# Swapping residues in a nanobody against a DUF2922 protein

The target is the DUF2922 domain-containing protein from Allisonella histaminiformans.

Target sequence: MAETKKLKMVFSTDANTHLNLTIPNPKEGLTLAGAREAATSMIPVLMTSKGAKAAALDRAVLVTTTEEELQ

Starting nanobody, numbered sequentially along the chain: QVKLEESGGGSVQAGGSLRLSCAASGHTDIILAMGWFRQVPGKEREGVARIQVLGRSTWYADSVRDRFTISQDNAKNTVYLQMNSLKLEDTAIYYCTLHYLRTSGPLRLYEVWGQGTQVTVSS

Every structure and every effect on binding described here comes from computation, not experiment.

## Tryptophan in place of Arg50, tyrosine in place of Pro106

Are these swaps expected to increase the nanobody's affinity?

Result: No; a decrease is expected, and the starting design remains the baseline. In that design, Arg50 in CDR2 grazes the target's Pro44, Val45 and Met47, and Pro106 in CDR3 grazes its Lys27. The mutant has no reliable pose, and either bulky ring could be responsible.

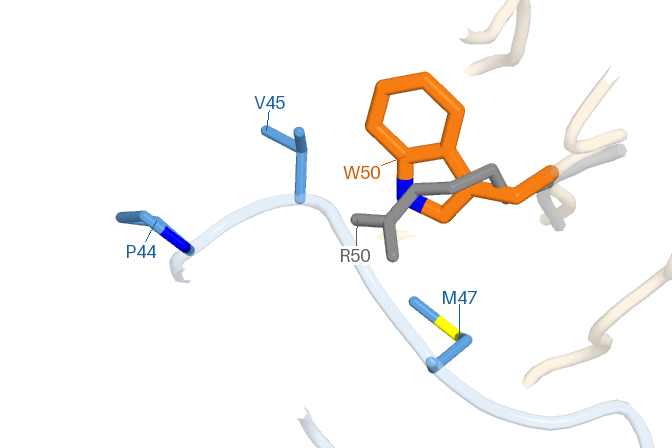
Tryptophan in place of Arg50 near target Pro44, Val45 and Met47, with the old side chain gray, the new one orange and the target's residues blue. Each close-up shows one of several predicted models, with close polar atoms joined by dashes; the discussion ignores those that don't recur across predictions.

## Leucine in place of Thr103

Does this swap favour or disfavour binding?

Result: It is predicted to do neither, so the baseline stands. Thr103 in CDR3 brushes the target's Ile23 and Lys27. Leucine also reaches Pro24 and Asn25, but only glancingly, probably burying little surface.

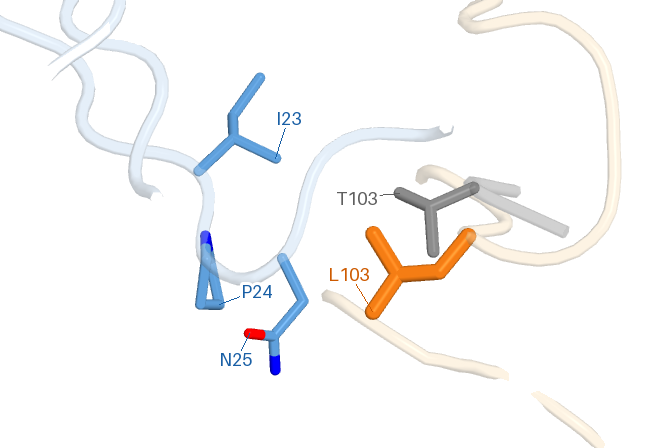
Leucine in place of Thr103, with target Ile23, Pro24 and Asn25.

## Glutamine in place of Leu54

Would the nanobody bind better or worse after this swap?

Result: Neither; predicted binding is similar, and leucine stays. Leu54 in CDR2 rests on the target's Leu21, whereas glutamine only skims Leu21 and Thr22. The binder's Ile30 gains contact with target Pro24, perhaps compensating.

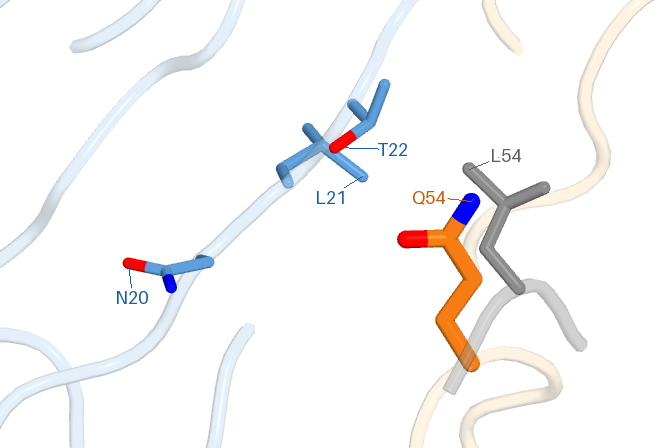
Glutamine in place of Leu54, with target Asn20, Leu21 and Thr22.

## Isoleucine in place of Arg50, glutamine in place of Gly105

Is binding lost with this pair?

Result: Yes, predicted binding declines, and both swaps are dropped. Like Arg50, Gly105 in CDR3 meets the target only lightly, in its case at Lys27. The mutant cannot be placed with confidence, and the two effects cannot be separated.

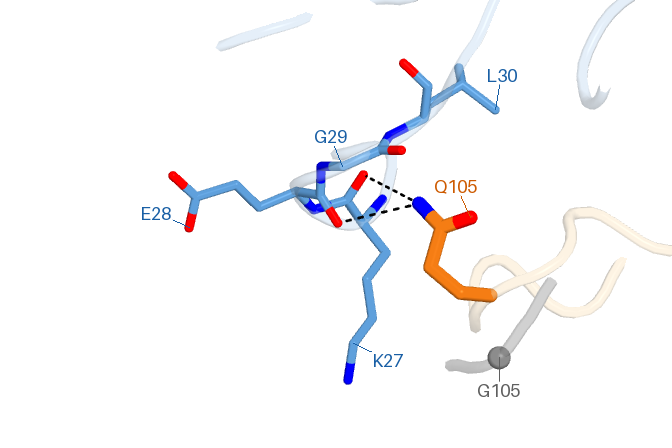
Glutamine in place of Gly105, with target Lys27, Glu28, Gly29 and Leu30.

## Valine in place of Arg50

Keep or toss, binding-wise?

Result: Toss; modelled binding worsens. This swap alone leaves no dependable pose. Arginine's faint contacts with target Pro44, Val45 and Met47 do not explain that, though its long, charged side chain may support the surrounding binder structure.

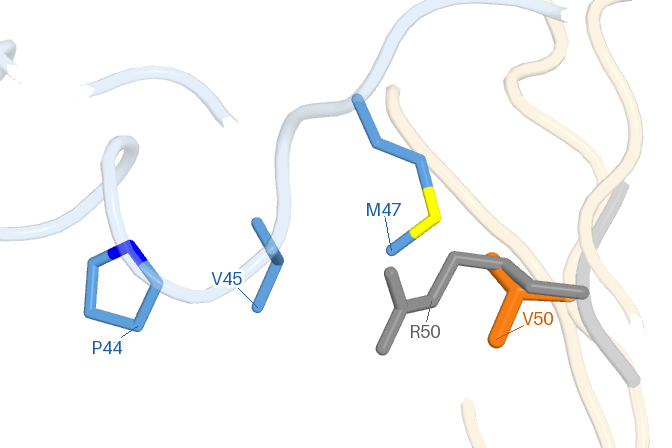
Valine in place of Arg50, with target Pro44, Val45 and Met47.

## Leucine in place of both Arg102 and Thr103

What's the binding verdict on this pair?

Result: Indifferent: no real change is predicted, and neither is adopted. Position 102 in CDR3 has no lasting target contact with either side chain. Leu103 again skims the target's Ile23, Pro24, Asn25 and Lys27, while binder Ile30 picks up target Pro24. Extra hydrophobicity seems to achieve little without close packing.

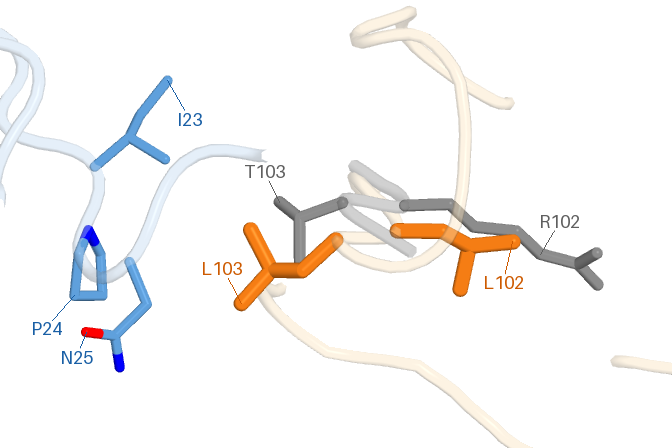
Leucines in place of Arg102 and Thr103, with target Ile23, Pro24 and Asn25.

## Glutamate in place of Leu107, isoleucine in place of Leu109

Should these swaps raise affinity?

Result: No; a large decrease is expected, so both CDR3 leucines stay. Leu107 nestles against the target's Ile23, Ala38 and Met42, and Leu109 against its Ser41. The mutant has no trustworthy pose. Burying a charge among nonpolar groups is a plausible cause, although neither swap is tested alone.

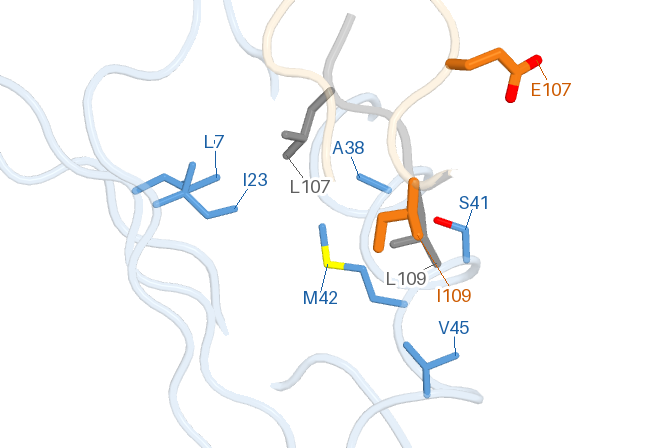
Glutamate in place of Leu107 and isoleucine in place of Leu109, laid onto the baseline pose near target Ile23, Ala38, Ser41 and Met42.

## Phenylalanine in place of Ile30

Does this swap help or hinder binding?

Result: It is predicted to help, and the mutant becomes the baseline. Ile30 in CDR1 lies against the target's Ile23; phenylalanine settles on Pro24, and aromatic rings often pair well with proline. The binder's Leu32 gains target Met42 and Val45, and its Ser57 trades packing on target Ser49 for a hydrogen bond to that residue's backbone. The benefit may therefore extend beyond the ring.

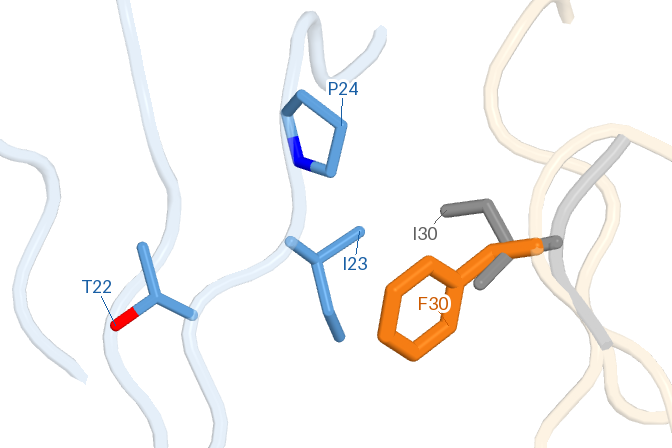
Phenylalanine in place of Ile30, with target Thr22, Ile23 and Pro24.

## Phenylalanine in place of Leu101

Would this mutant bind better or worse?

Result: Worse, apparently, in the model, so leucine stays. Leu101 in CDR3 contacts the target's Ile23 and Met42; phenylalanine keeps only Met42. Binder Leu107 gains contact with Ile23, but binder Thr103 loses a backbone-to-backbone hydrogen bond with target Lys27. The ring may nudge the loop out of position.

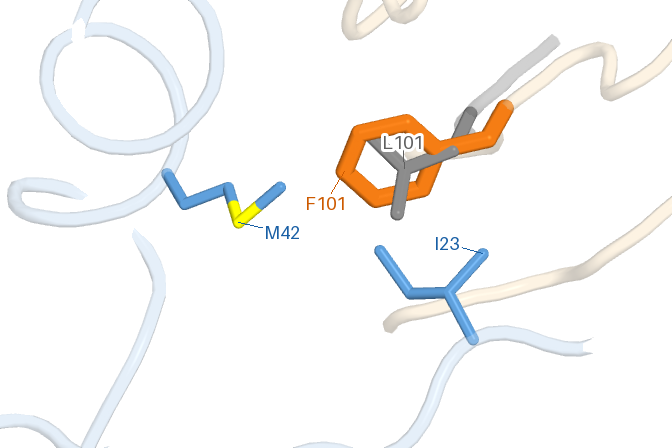
Phenylalanine in place of Leu101, with target Ile23 and Met42.

## Phenylalanine in place of Leu32

Does this swap cost binding?

Result: Yes, predicted binding declines, and the baseline holds. At this CDR1 position, both side chains meet the target's Leu21, Met42, Val45 and Leu46. The contacts do not explain the decline; leucine may simply fit this hydrophobic patch better.

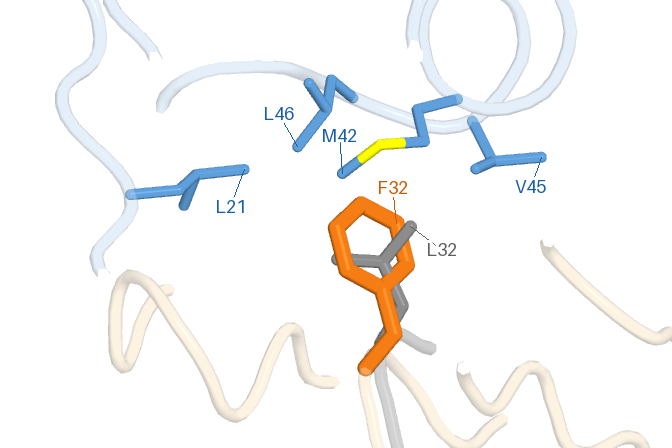
Phenylalanine in place of Leu32, with target Leu21, Met42, Val45 and Leu46.

## Leucine in place of Phe30, isoleucine in place of Leu101

For binding, keep or toss?

Result: Toss; computed binding worsens. Leu30 gives up the ring's packing on target Pro24 and merely grazes Leu21, Thr22 and Ile23. Ile101 retains the target's Ile23 and Met42. Binder Leu32 loses target Met42, Val45 and Leu46, which may outweigh new packing by binder Ser57 and Leu107. Neither swap can be singled out.

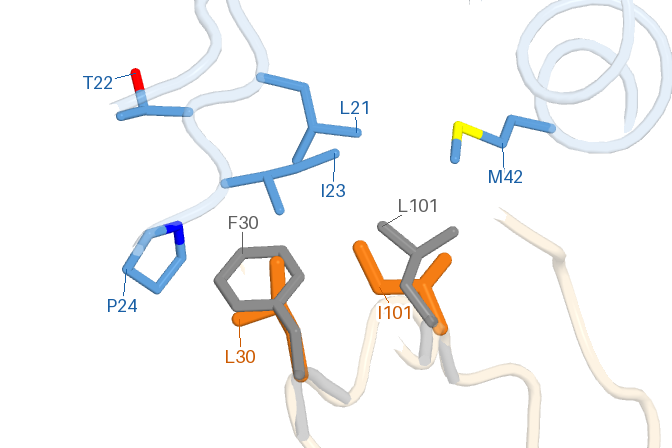
Leucine in place of Phe30 and isoleucine in place of Leu101, with target Leu21, Ile23, Pro24 and Met42.

## Arginine in place of Ser104

What's the verdict on binding?

Result: Indifferent: no real change is expected, and serine stays. Both residues only brush the target's Lys27 from CDR3, probably too loosely for the added positive charge to matter.

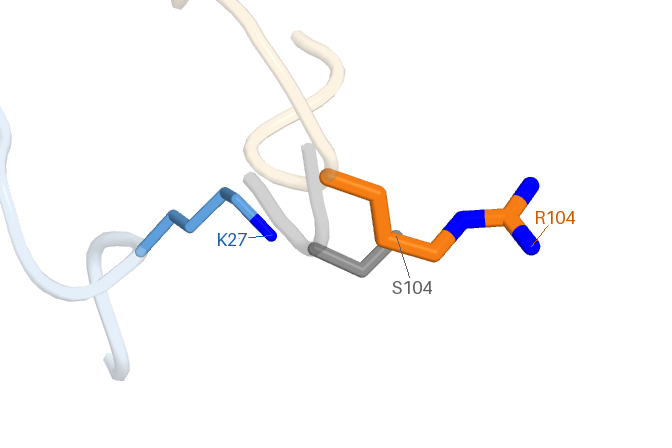
Arginine in place of Ser104, with target Lys27.

## Glutamine in place of Leu54, with Phe30 present

Is this swap expected to increase affinity on the current baseline?

Result: Yes, an increase is expected, and this mutant is the new baseline. Leucine contacts the target's Leu21; glutamine keeps that, adds Thr22 and hydrogen-bonds to the Thr22 backbone. An amide suits the exposed backbone of a strand. The same swap is neutral alongside Ile30, so its value appears to depend on context.

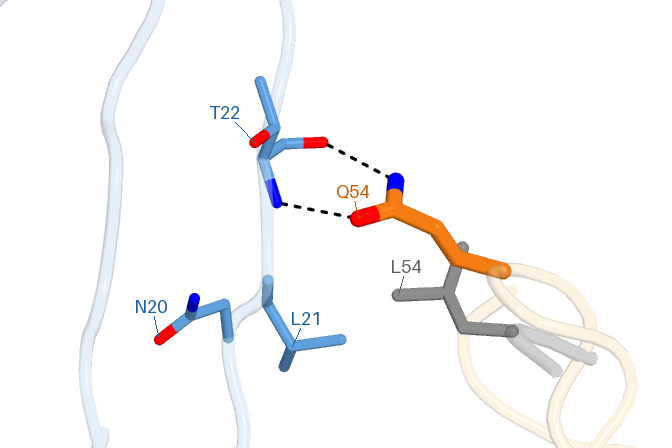
Glutamine in place of Leu54, with target Asn20, Leu21 and Thr22.

## Lysine in place of both Leu32 and Leu109

Does this pair favour or disfavour binding?

Result: It strongly disfavours predicted binding and is discarded. Leu32 normally sits among the target's Leu21, Met42, Val45 and Leu46, and Leu109 on its Ser41. No convincing pose emerges. A charge in that hydrophobic patch is probably costly, though Lys109 may contribute.

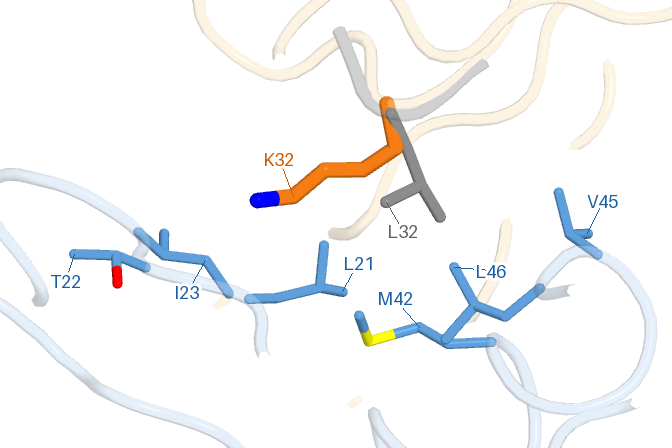
Lysine in place of Leu32, laid onto the baseline pose near target Leu21, Met42, Val45 and Leu46.

## Phenylalanine in place of Gln54

Would binding be better or worse after this swap?

Result: Neither; it is predicted to be similar, and glutamine stays. Phenylalanine makes no persistent contact, giving up the target's Leu21 and Thr22 and the hydrogen bond. The contacts leave this tie unexplained, which cautions against crediting that bond alone for glutamine's earlier gain.

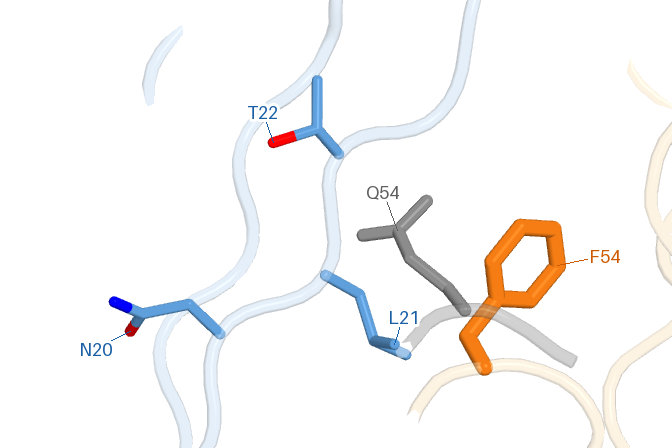
Phenylalanine in place of Gln54, with target Asn20, Leu21 and Thr22.

## Valine in place of Gln52, glutamine in place of Gly55

Is binding lost with these CDR2 swaps?

Result: No, a gain is predicted, and both enter the baseline. Gln52 touches the target's Leu46 and hydrogen-bonds to its Met47 backbone; valine gives up the bond but lies against both nonpolar residues. Gly55 has no stable contact, whereas glutamine reaches target Leu19 and hydrogen-bonds to the Asn20 backbone. Binder Leu107 also gains target Met42. The credit belongs to the pair.

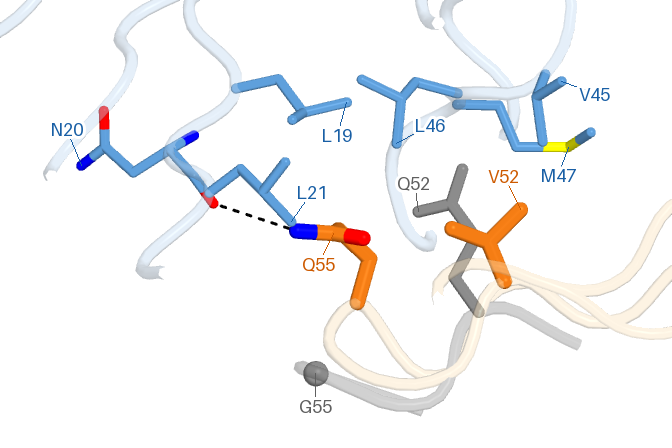
Valine in place of Gln52 and glutamine in place of Gly55, with target Leu19, Asn20, Leu46 and Met47.

## Valine in place of both Arg50 and Gln54

Keep or toss this pair, binding-wise?

Result: Toss; predicted binding worsens sharply. Arg50 by now leans on the target's Val45, a contact valine loses. Val54 keeps target Leu21 but loses Thr22 and the hydrogen bond, and binder Leu107 leaves target Met42. Val50 is a likely contributor, since it is harmful alone in the starting design.

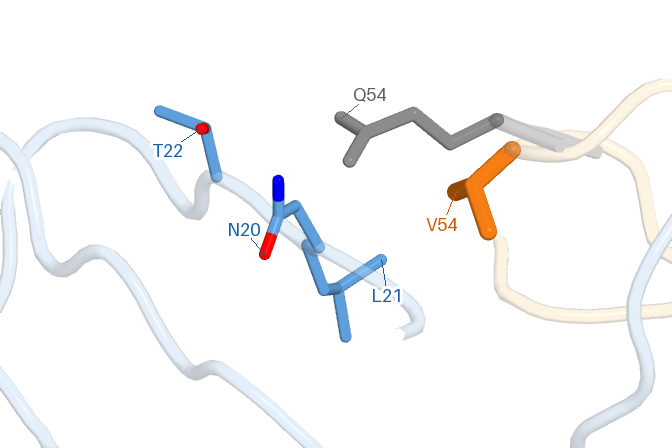
Valine in place of Gln54, with target Asn20, Leu21 and Thr22.

## Proline in place of Leu32

What's the binding verdict on this swap?

Result: Unfavourable: weaker binding is expected, so leucine stays. Proline retains the target's Met42 but loses Leu21, Val45 and Leu46. Elsewhere, binder Ala33, Leu107 and Leu109 gain target Val45, Leu30 and Met42 respectively, while binder Ser57 loses Met47 and Leu107 loses Met42. The compact, rigid ring probably underfills the patch.

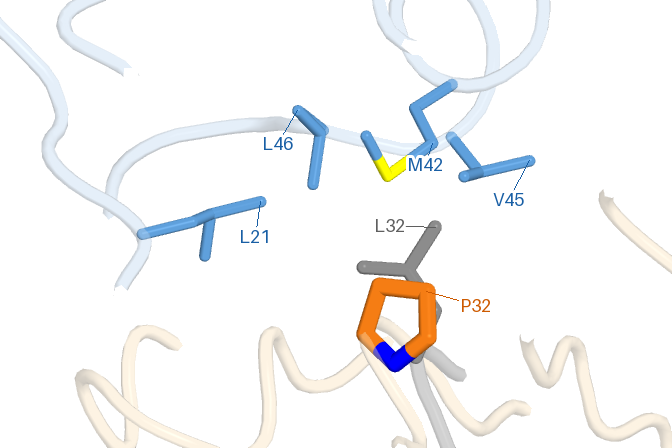
Proline in place of Leu32, with target Leu21, Met42, Val45 and Leu46.

## What this target wants from a binder

The best design carries Phe30, Val52, Gln54 and Gln55. It is predicted to bind far better than the start, with a moderately confident interface.

Final sequence: QVKLEESGGGSVQAGGSLRLSCAASGHTDFILAMGWFRQVPGKEREGVARIVVQQRSTWYADSVRDRFTISQDNAKNTVYLQMNSLKLEDTAIYYCTLHYLRTSGPLRLYEVWGQGTQVTVSS

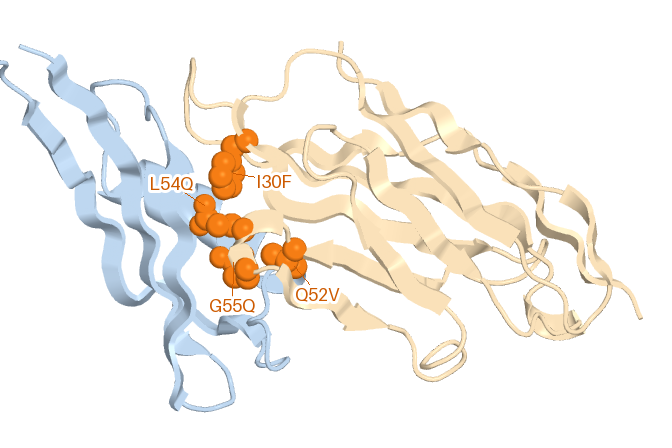
The final complex, with the target pale blue, the binder pale orange and the side chains that differ from the start as orange spheres.

The predictions favour well-fitted nonpolar side chains at the centre: binder Leu32 against target Leu21, Met42, Val45 and Leu46, and binder Leu101 and Leu107 against target Ile23 and Met42. They also favour an aromatic ring at binder position 30, over target Pro24.

In CDR2, the preferred combination puts Val52 on target Leu46 and Met47, with Gln54 and Gln55 hydrogen-bonding to the target strand's backbone, although position 54 also tolerates phenylalanine. Binder Ser57, Trp59 and His99 add contacts, but no swap tests them.

The predictions argue against replacing binder Arg50, putting phenylalanine at 32 or 101, using proline at 32, or adding charge to the hydrophobic centre. The swaps tried at binder positions 102 to 104 make little predicted difference.